Interviewer: What surface does the binder cover?

Designer: A patch made mostly of loops on a SAM-dependent methyltransferase from Pseudomonas, where aromatic rings and prolines lie among charged side chains. The binder is a 91-residue helical minibinder. All structures and effects here are model predictions, untested by experiment.

Interviewer: These are the sequences.

Target: MHLTYDQLPVNALDTTAVDAQRSEALFITLSKTLIDSLARFFEGKRVLECYAGRGHLSALLQQQGINIKPTSLQMGHDQTAELGYVTEVEILSVLEAVNKYRDWMDVLLVAWPISDESLYRVLPELPAGCPIVFIGEVTDYTLQPFPFLGGCASDRFFDAVQEQPELTAQLKYPTRRQDTIKVFQYVEPIND

Starting binder: MARYADENSPDVRRFYDAAGGDDSAEAFKRAFKSLPSSVRVSLGELRARYDYRAFERTDDPFEKALLRHRARAVVVNHPSELTRYLLRRMQ

Modelled complex:
Amino acid sequence: MHLTYDQLPVNALDTTAVDAQRSEALFITLSKTLIDSLARFFEGKRVLECYAGRGHLSALLQQQGINIKPTSLQMGHDQTAELGYVTEVEILSVLEAVNKYRDWMDVLLVAWPISDESLYRVLPELPAGCPIVFIGEVTDYTLQPFPFLGGCASDRFFDAVQEQPELTAQLKYPTRRQDTIKVFQYVEPIND
Amino acid sequence: MARYADENSPDVRRFYDAAGGDDSAEAFKRAFKSLPSSVRVSLGELRARYDYRAFERTDDPFEKALLRHRARAVVVNHPSELTRYLLRRMQ
Repeated sequence: MHLTYDQLPVNALDTTAVDAQRSEALFITLSKTLIDSLARFFEGKRVLECYAGRGHLSALLQQQGINIKPTSLQMGHDQTAELGYVTEVEILSVLEAVNKYRDWMDVLLVAWPISDESLYRVLPELPAGCPIVFIGEVTDYTLQPFPFLGGCASDRFFDAVQEQPELTAQLKYPTRRQDTIKVFQYVEPIND
Repeated sequence: MARYADENSPDVRRFYDAAGGDDSAEAFKRAFKSLPSSVRVSLGELRARYDYRAFERTDDPFEKALLRHRARAVVVNHPSELTRYLLRRMQ
């Protein structure tokens, strides 16, 4: 099923709407509230999306007039190969995409990045001060009896970035799951 | 879930002792990173067992796929023979 903006629930608290999104192999919870807040945040900006999967998030933002370029690494026999792309998605790793588009991009969008070091390794290649809009599971070391290890990125990535709370506050992500939305910025190492 | 967590584990106790009663995410992150790597691996193995039991209990393919994502993160952050073995069992 190809999701359009008009088909989205206002928020993700309706379990029927959440169940319908599962057939599209989506880990992100899509809603009009999310898309509206992202579109406002991205207005006038050039957005590079990495880990775009089949391109659902980019397609919805493009429908709202956002200048966004979705990129993803093709995984041979994964669900993406079977279900097809819903918009034009360029087949690039995050490093390839950032190297190609760093002089064009204003902001990085990642939704459910793969659990590996690839997002960490790309940080020095981003334009200086580039905001990273992150949707996914953020590791939470406060959970008892032991840390919650989210299913996105890596500890090294989360250690190398700092949340920008004032920017995060502009975004709305209604969800019933444990993933969240945050705006991060790379904290460059201090040279002595 | 609690029966698969060992709150009496010396490694779980070391983690909370290193946090010194400060329950903020940053304090817990610093405490976790101050521990020897063998202790950090042990904590990852406890998490892997929790996630694997949840994987076995659910029949929902979406929940299984979600737990695979978490299992990959555990292997990346806490590599061991056990964490890799449990990830393979989820494939």

What do F28I and R70E do in the first round?

Designer: They are expected to hurt badly, and the binder cannot be placed reliably. Its F28, in helix 2, rested against target Y141 and T142. Its R70, in helix 4, formed a salt bridge with target E137 and a hydrogen bond with Q178. Glutamate would repel E137, though losing the ring at 28 may also contribute.

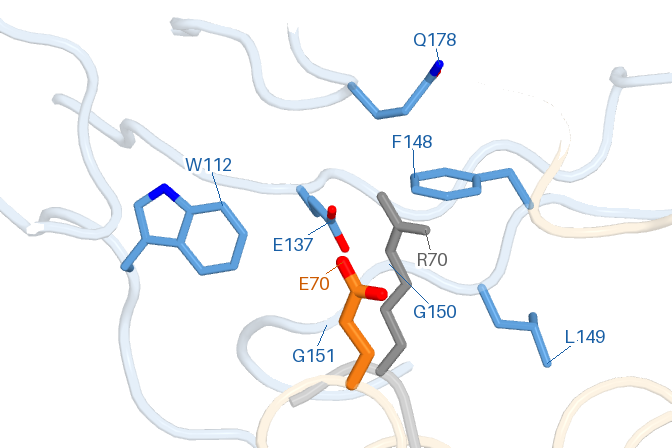
R70E near target E137, F148 and Q178, with the old side chain gray, the new one orange and target residues blue. Here and below, any dashes link polar atoms that lie close in one sampled model; the description keeps to bonds found in a majority of the models.

Interviewer: What about Y16T with H78K?

Designer: Predicted binding is reduced. Binder Y16, in helix 1, lay against target Q144 and P145 and hydrogen-bonded to the backbone of L143 and P145. Threonine, probably too short, makes no lasting contact, and the binder shifts. Loop position 78 only grazes the target with either side chain.

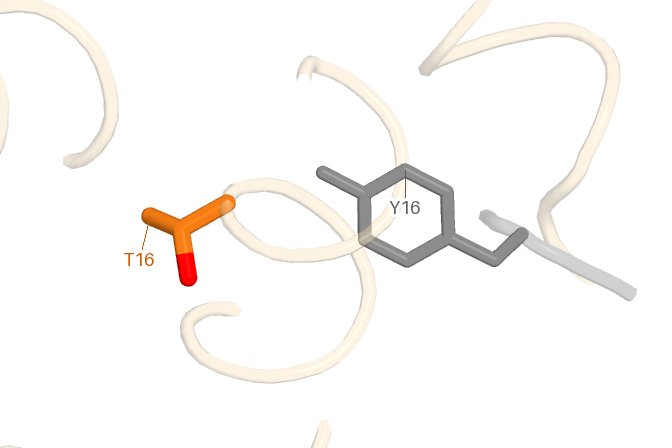
Y16T, with the old binder laid onto the new pose and no target residue close enough to draw.

Interviewer: And A19V with K29S?

Designer: Predicted binding is improved, and this becomes the current lead. Binder position 19, in helix 1, has no regular target contact before or after, while position 29, in helix 2, keeps touching target Y141. Binder R72 gains contact with target I114, and binder Y16 stops resting against target P145. These changes don't clearly explain the gain.

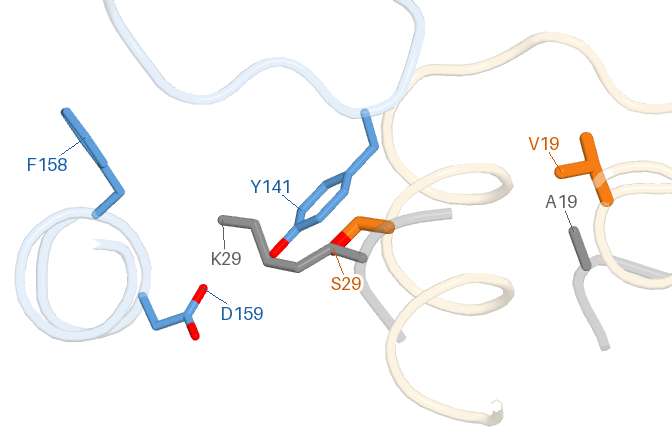
K29S and A19V, with target Y141, F158 and D159.

Interviewer: How do L43A and D60R fare on that design?

Designer: They are expected to hurt greatly, leaving no dependable pose. Binder D60, in a loop, formed a salt bridge with target R22, so arginine would set two positive charges together. L43, in helix 3, only brushed target P147 and F148, but shrinking it could disturb the binder's own packing.

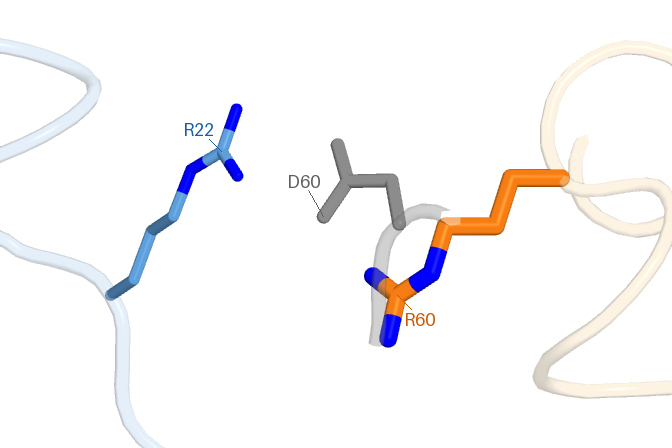
D60R near target R22, with the variant laid onto the earlier design's pose.

Interviewer: What happens with R70K and R72Y?

Designer: Predicted binding is sharply reduced, and the binder's placement becomes uncertain. Lysine keeps the charge at 70 but may not match arginine's reach toward target E137. Binder R72, also in helix 4, touched target I114 and S115 and bonded to the S115 backbone, which a rigid ring might not manage. Either mutation could be responsible.

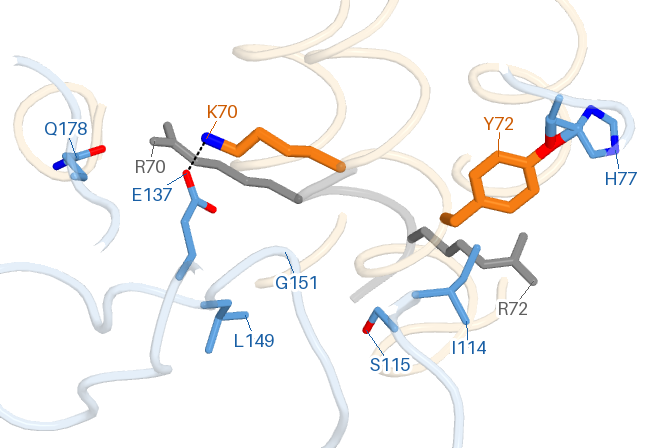
R70K and R72Y, with target I114, S115, E137 and Q178.

Interviewer: Next come E7M and H69Y.

Designer: That pair is expected to hurt. Binder H69, in helix 4, sat against target F27 and W112 and hydrogen-bonded to the G151 backbone. Tyrosine keeps the aromatic contacts but bonds to the backbone of W112 and I114 instead. The binder shifts, perhaps to fit the larger ring, and its F28 leaves target Y141 and T142. Loop position 7 has no steady contact either way.

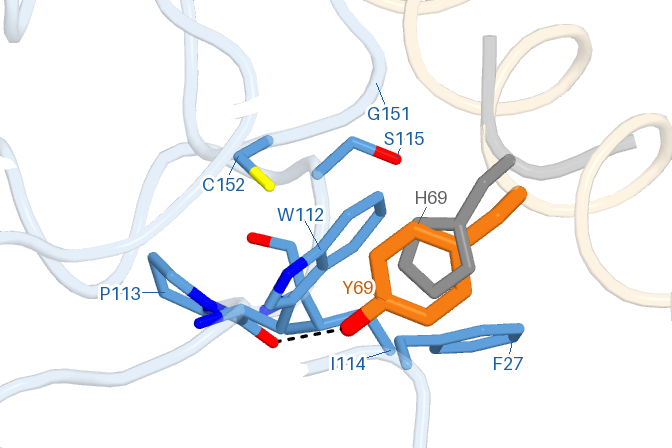
H69Y among target F27, W112, I114 and G151.

Interviewer: And F28Y with H69V?

Designer: Predicted binding is essentially unchanged, so the current lead stays. Tyrosine at binder position 28 keeps the contacts with target Y141 and T142. Valine at 69 touches target F27 and G151, giving up the W112 contact and the hydrogen bond. That bond therefore seems dispensable, unless the two mutations offset each other.

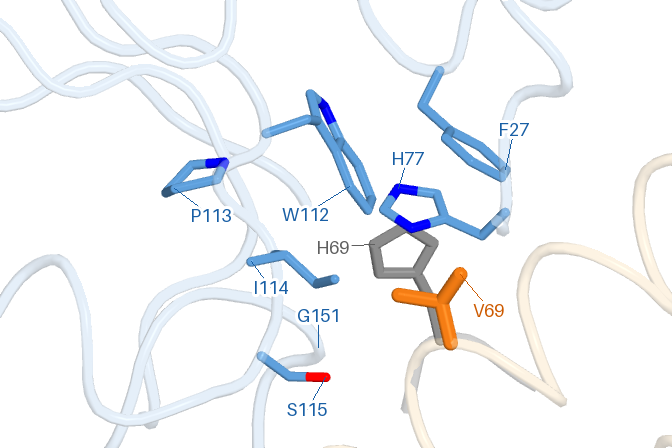
H69V with target F27, W112 and G151.

Interviewer: What comes of R47W and N77T?

Designer: Predicted binding is greatly reduced, with no trustworthy pose. Binder R47, in helix 3, lay along target F148 and bonded to its backbone. N77, in helix 4, bonded to both the side chain and backbone of target D155. Tryptophan may be too bulky and threonine too short, but their effects can't be separated.

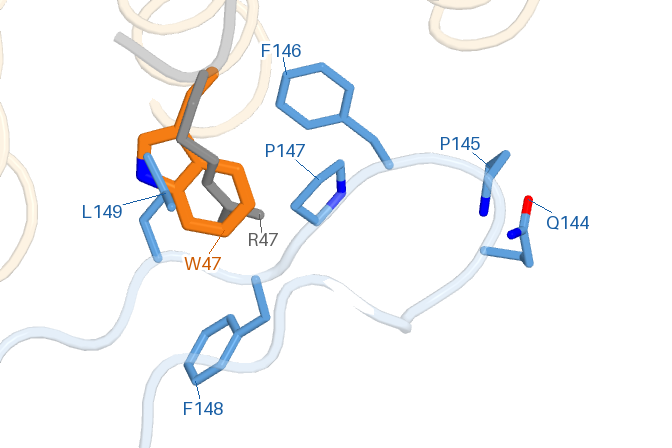
R47W beside target F146, P147, F148 and L149.

Interviewer: How about Y50M and R70I?

Designer: These are expected to hurt severely, and no convincing complex emerges. Binder Y50, in helix 3, covered target P145 and F146, and methionine could at least keep that contact nonpolar. Isoleucine at 70 cannot pair with target E137, making it the likelier cause.

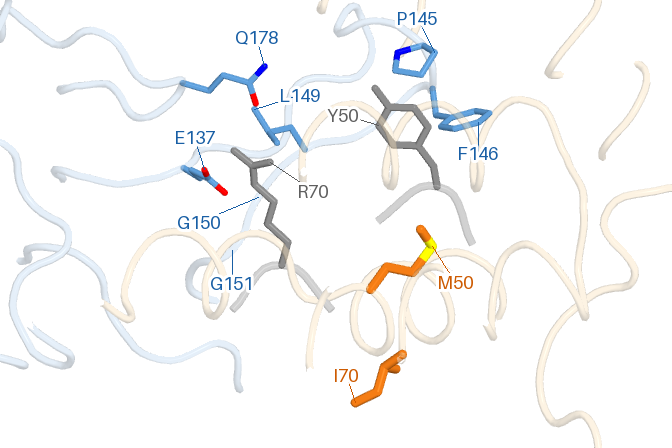
R70I and Y50M with target E137, P145 and F146, the variant laid onto the earlier design's pose.

Interviewer: What does the round with D6F and L66E show?

Designer: Predicted binding is reduced. Binder L66, in helix 4, rested on target W112. Glutamate instead touches target F27 and forms a salt bridge with R177, but it also sits near the negative E137. Repulsion and the lost hydrophobic contact plausibly outweigh the new bridge. Loop position 6 makes no lasting contact with either residue.

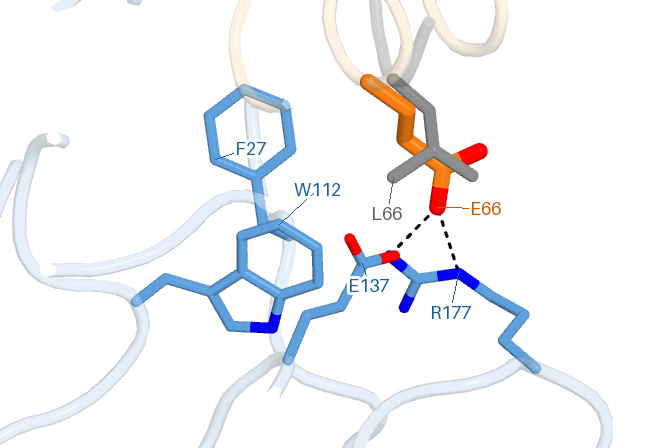
L66E among target F27, W112, E137 and R177.

Interviewer: And K33Y with F62Y?

Designer: Together they are expected to hurt a great deal. Binder K33, in helix 2, loses its salt bridge with target D159, and the tyrosine merely skims P145. At 62, in helix 4, tyrosine keeps phenylalanine's contacts with target R22, F27 and R177 and adds a hydrogen bond to R177. The binder shifts. I suspect the lost bridge, though the added hydroxyl could also be moving it.

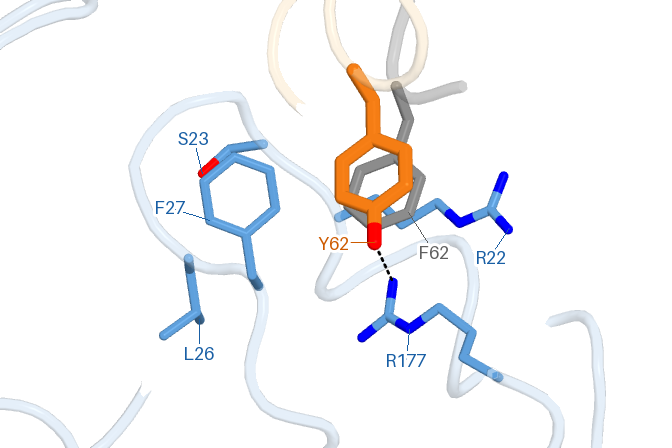
F62Y with target R22, F27 and R177.

Interviewer: What about E7Q with R70K?

Designer: Predicted binding is again drastically reduced, and the pose is unresolved. Binder E7 had no regular target contact, so suspicion falls on the lysine. Positive charge alone seems insufficient at 70. Arginine's longer side chain and broad, flat tip may be needed to engage target E137.

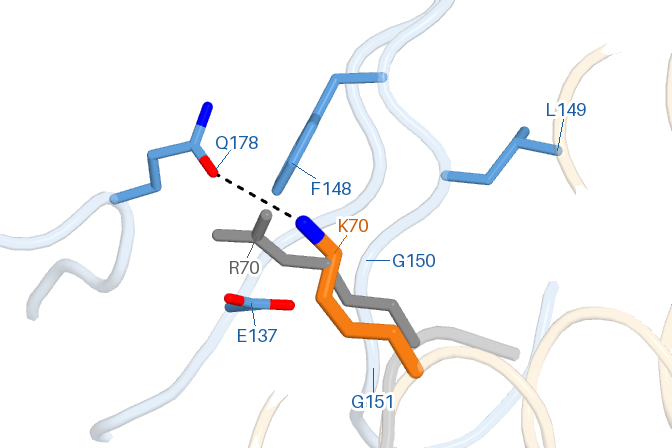
R70K near target E137, F148 and Q178.

Interviewer: How do S29K and Y50V fare?

Designer: They are expected to help, and this design becomes the current lead, keeping V19. The restored lysine at binder position 29 touches target Y141 and now forms a salt bridge with D159. Valine at 50 keeps target F146 but releases P145, while binder Y16 regains contact with Q144 and P145. The smaller residue may let that loop settle against Y16, though neither mutation can be credited alone. The gain comes despite binder R70 losing its bond to target Q178, and binder N77 its bond to the target D155 side chain.

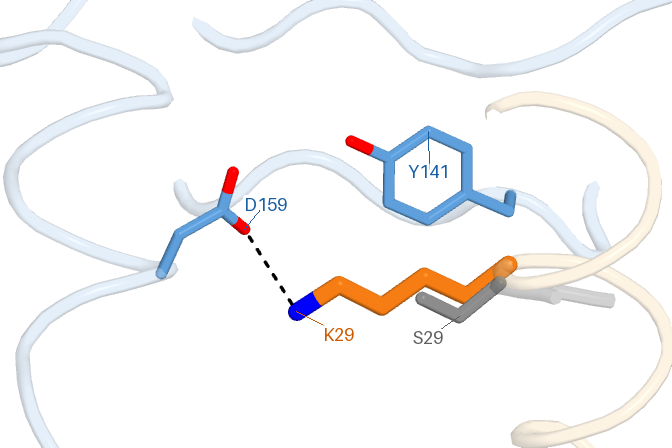
S29K with target Y141 and D159.

Interviewer: What do R47M and N77D do from there?

Designer: Predicted binding is heavily reduced. Binder R47 lay across target F146, F148 and L149 and bonded to the P147 backbone, and methionine holds none of this. Aspartate at 77 keeps the bond to the target D155 backbone but brings negative charge close to D155 and E117. Both changes plausibly contribute as the binder shifts and helix 1 loses contacts.

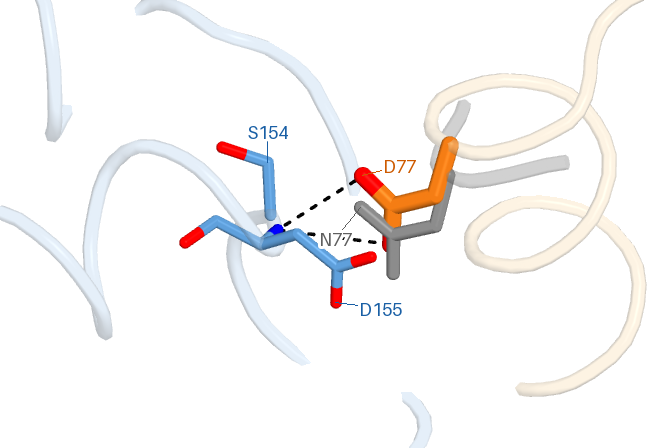
N77D beside target S154 and D155.

Interviewer: And D60L with R70E?

Designer: They are expected to hurt badly, and the binder has no credible placement. Leucine at 60 cannot form the salt bridge with target R22, and glutamate at 70 would turn attraction to target E137 into repulsion.

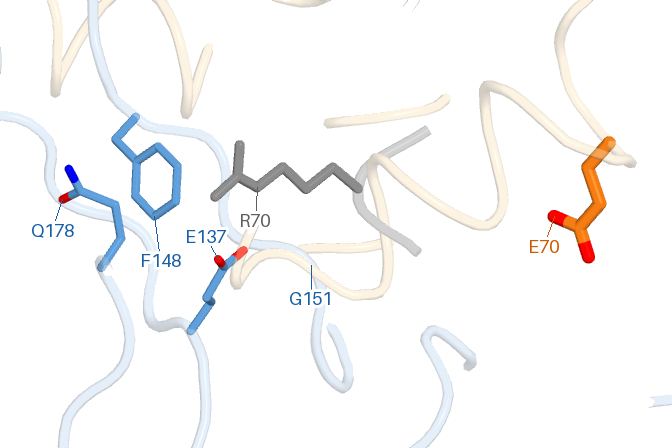
R70E near target E137 and F148, with the variant laid onto the earlier design's pose.

Interviewer: What is the outcome for Y16F and N77Q?

Designer: Predicted binding is reduced. Phenylalanine at binder position 16 still lies against target Q144 and P145 but lacks the hydroxyl that bonded to their loop's backbone. Glutamine at 77 touches target S154 and D155 without asparagine's backbone bond, and other helix 4 contacts are lost too. Both positions seem to need precise hydrogen-bond geometry, though their shares are unclear.

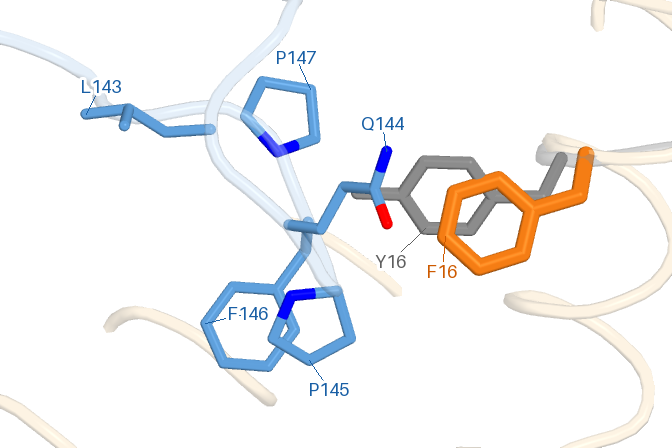
Y16F with target L143, Q144 and P145.

Interviewer: And K29L with R70N?

Designer: Those are expected to hurt greatly, leaving the pose undetermined. Neither new residue is charged, so binder position 29 cannot form its salt bridge with target D159, nor 70 with target E137. Serine was tolerated at 29 earlier, which points more toward position 70.

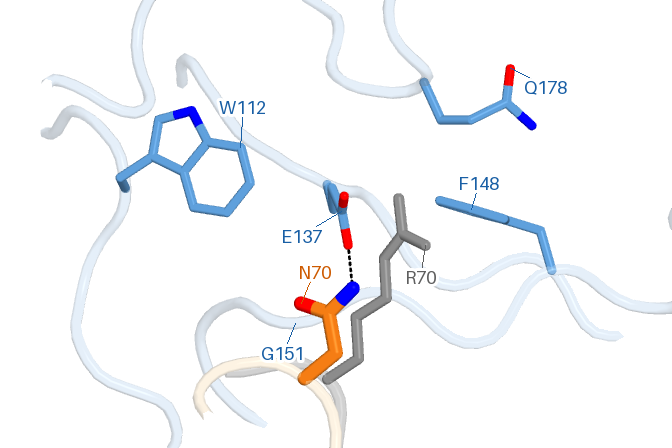
R70N near target W112, E137 and F148.

Interviewer: Which design comes out best overall?

Designer: The one from the S29K and Y50V round. Since position 29 returns to lysine, it differs from the start only by A19V and Y50V. Its predicted binding is greatly improved over the start, and its interface is modelled with confidence.

Final binder: MARYADENSPDVRRFYDAVGGDDSAEAFKRAFKSLPSSVRVSLGELRARVDYRAFERTDDPFEKALLRHRARAVVVNHPSELTRYLLRRMQ

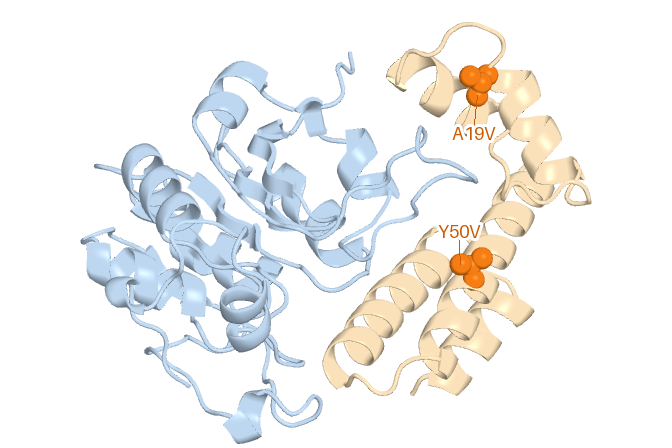
The final complex, target pale blue and binder pale orange, with side chains that differ from the start as orange spheres.

Interviewer: So what does this target want from a binder?

Designer: Mutations came in pairs, so single-position lessons are inferences. Above all, the predictions favor arginine at binder position 70, facing target E137, since every variant replacing it loses a reliable pose. They also favor complementary charges at the edges, with binder K29 and K33 beside target D159, and binder D60 beside target R22.

Along the target loop from Y141 to L149, they favor tyrosine at binder position 16 and arginine at 47, both bonding to backbone, plus an aromatic ring at 28. Valine suffices at 50. In helix 4, they favor phenylalanine at 62, leucine at 66 against target W112, a modest-sized residue such as histidine or valine at 69, and asparagine at 77 for the target D155 backbone.

They argue against acidic side chains near target E137 or D155, positive charge facing target R22, and extra bulk at binder position 69. A new hydrogen bond or salt bridge is not enough when established contacts are lost along the way.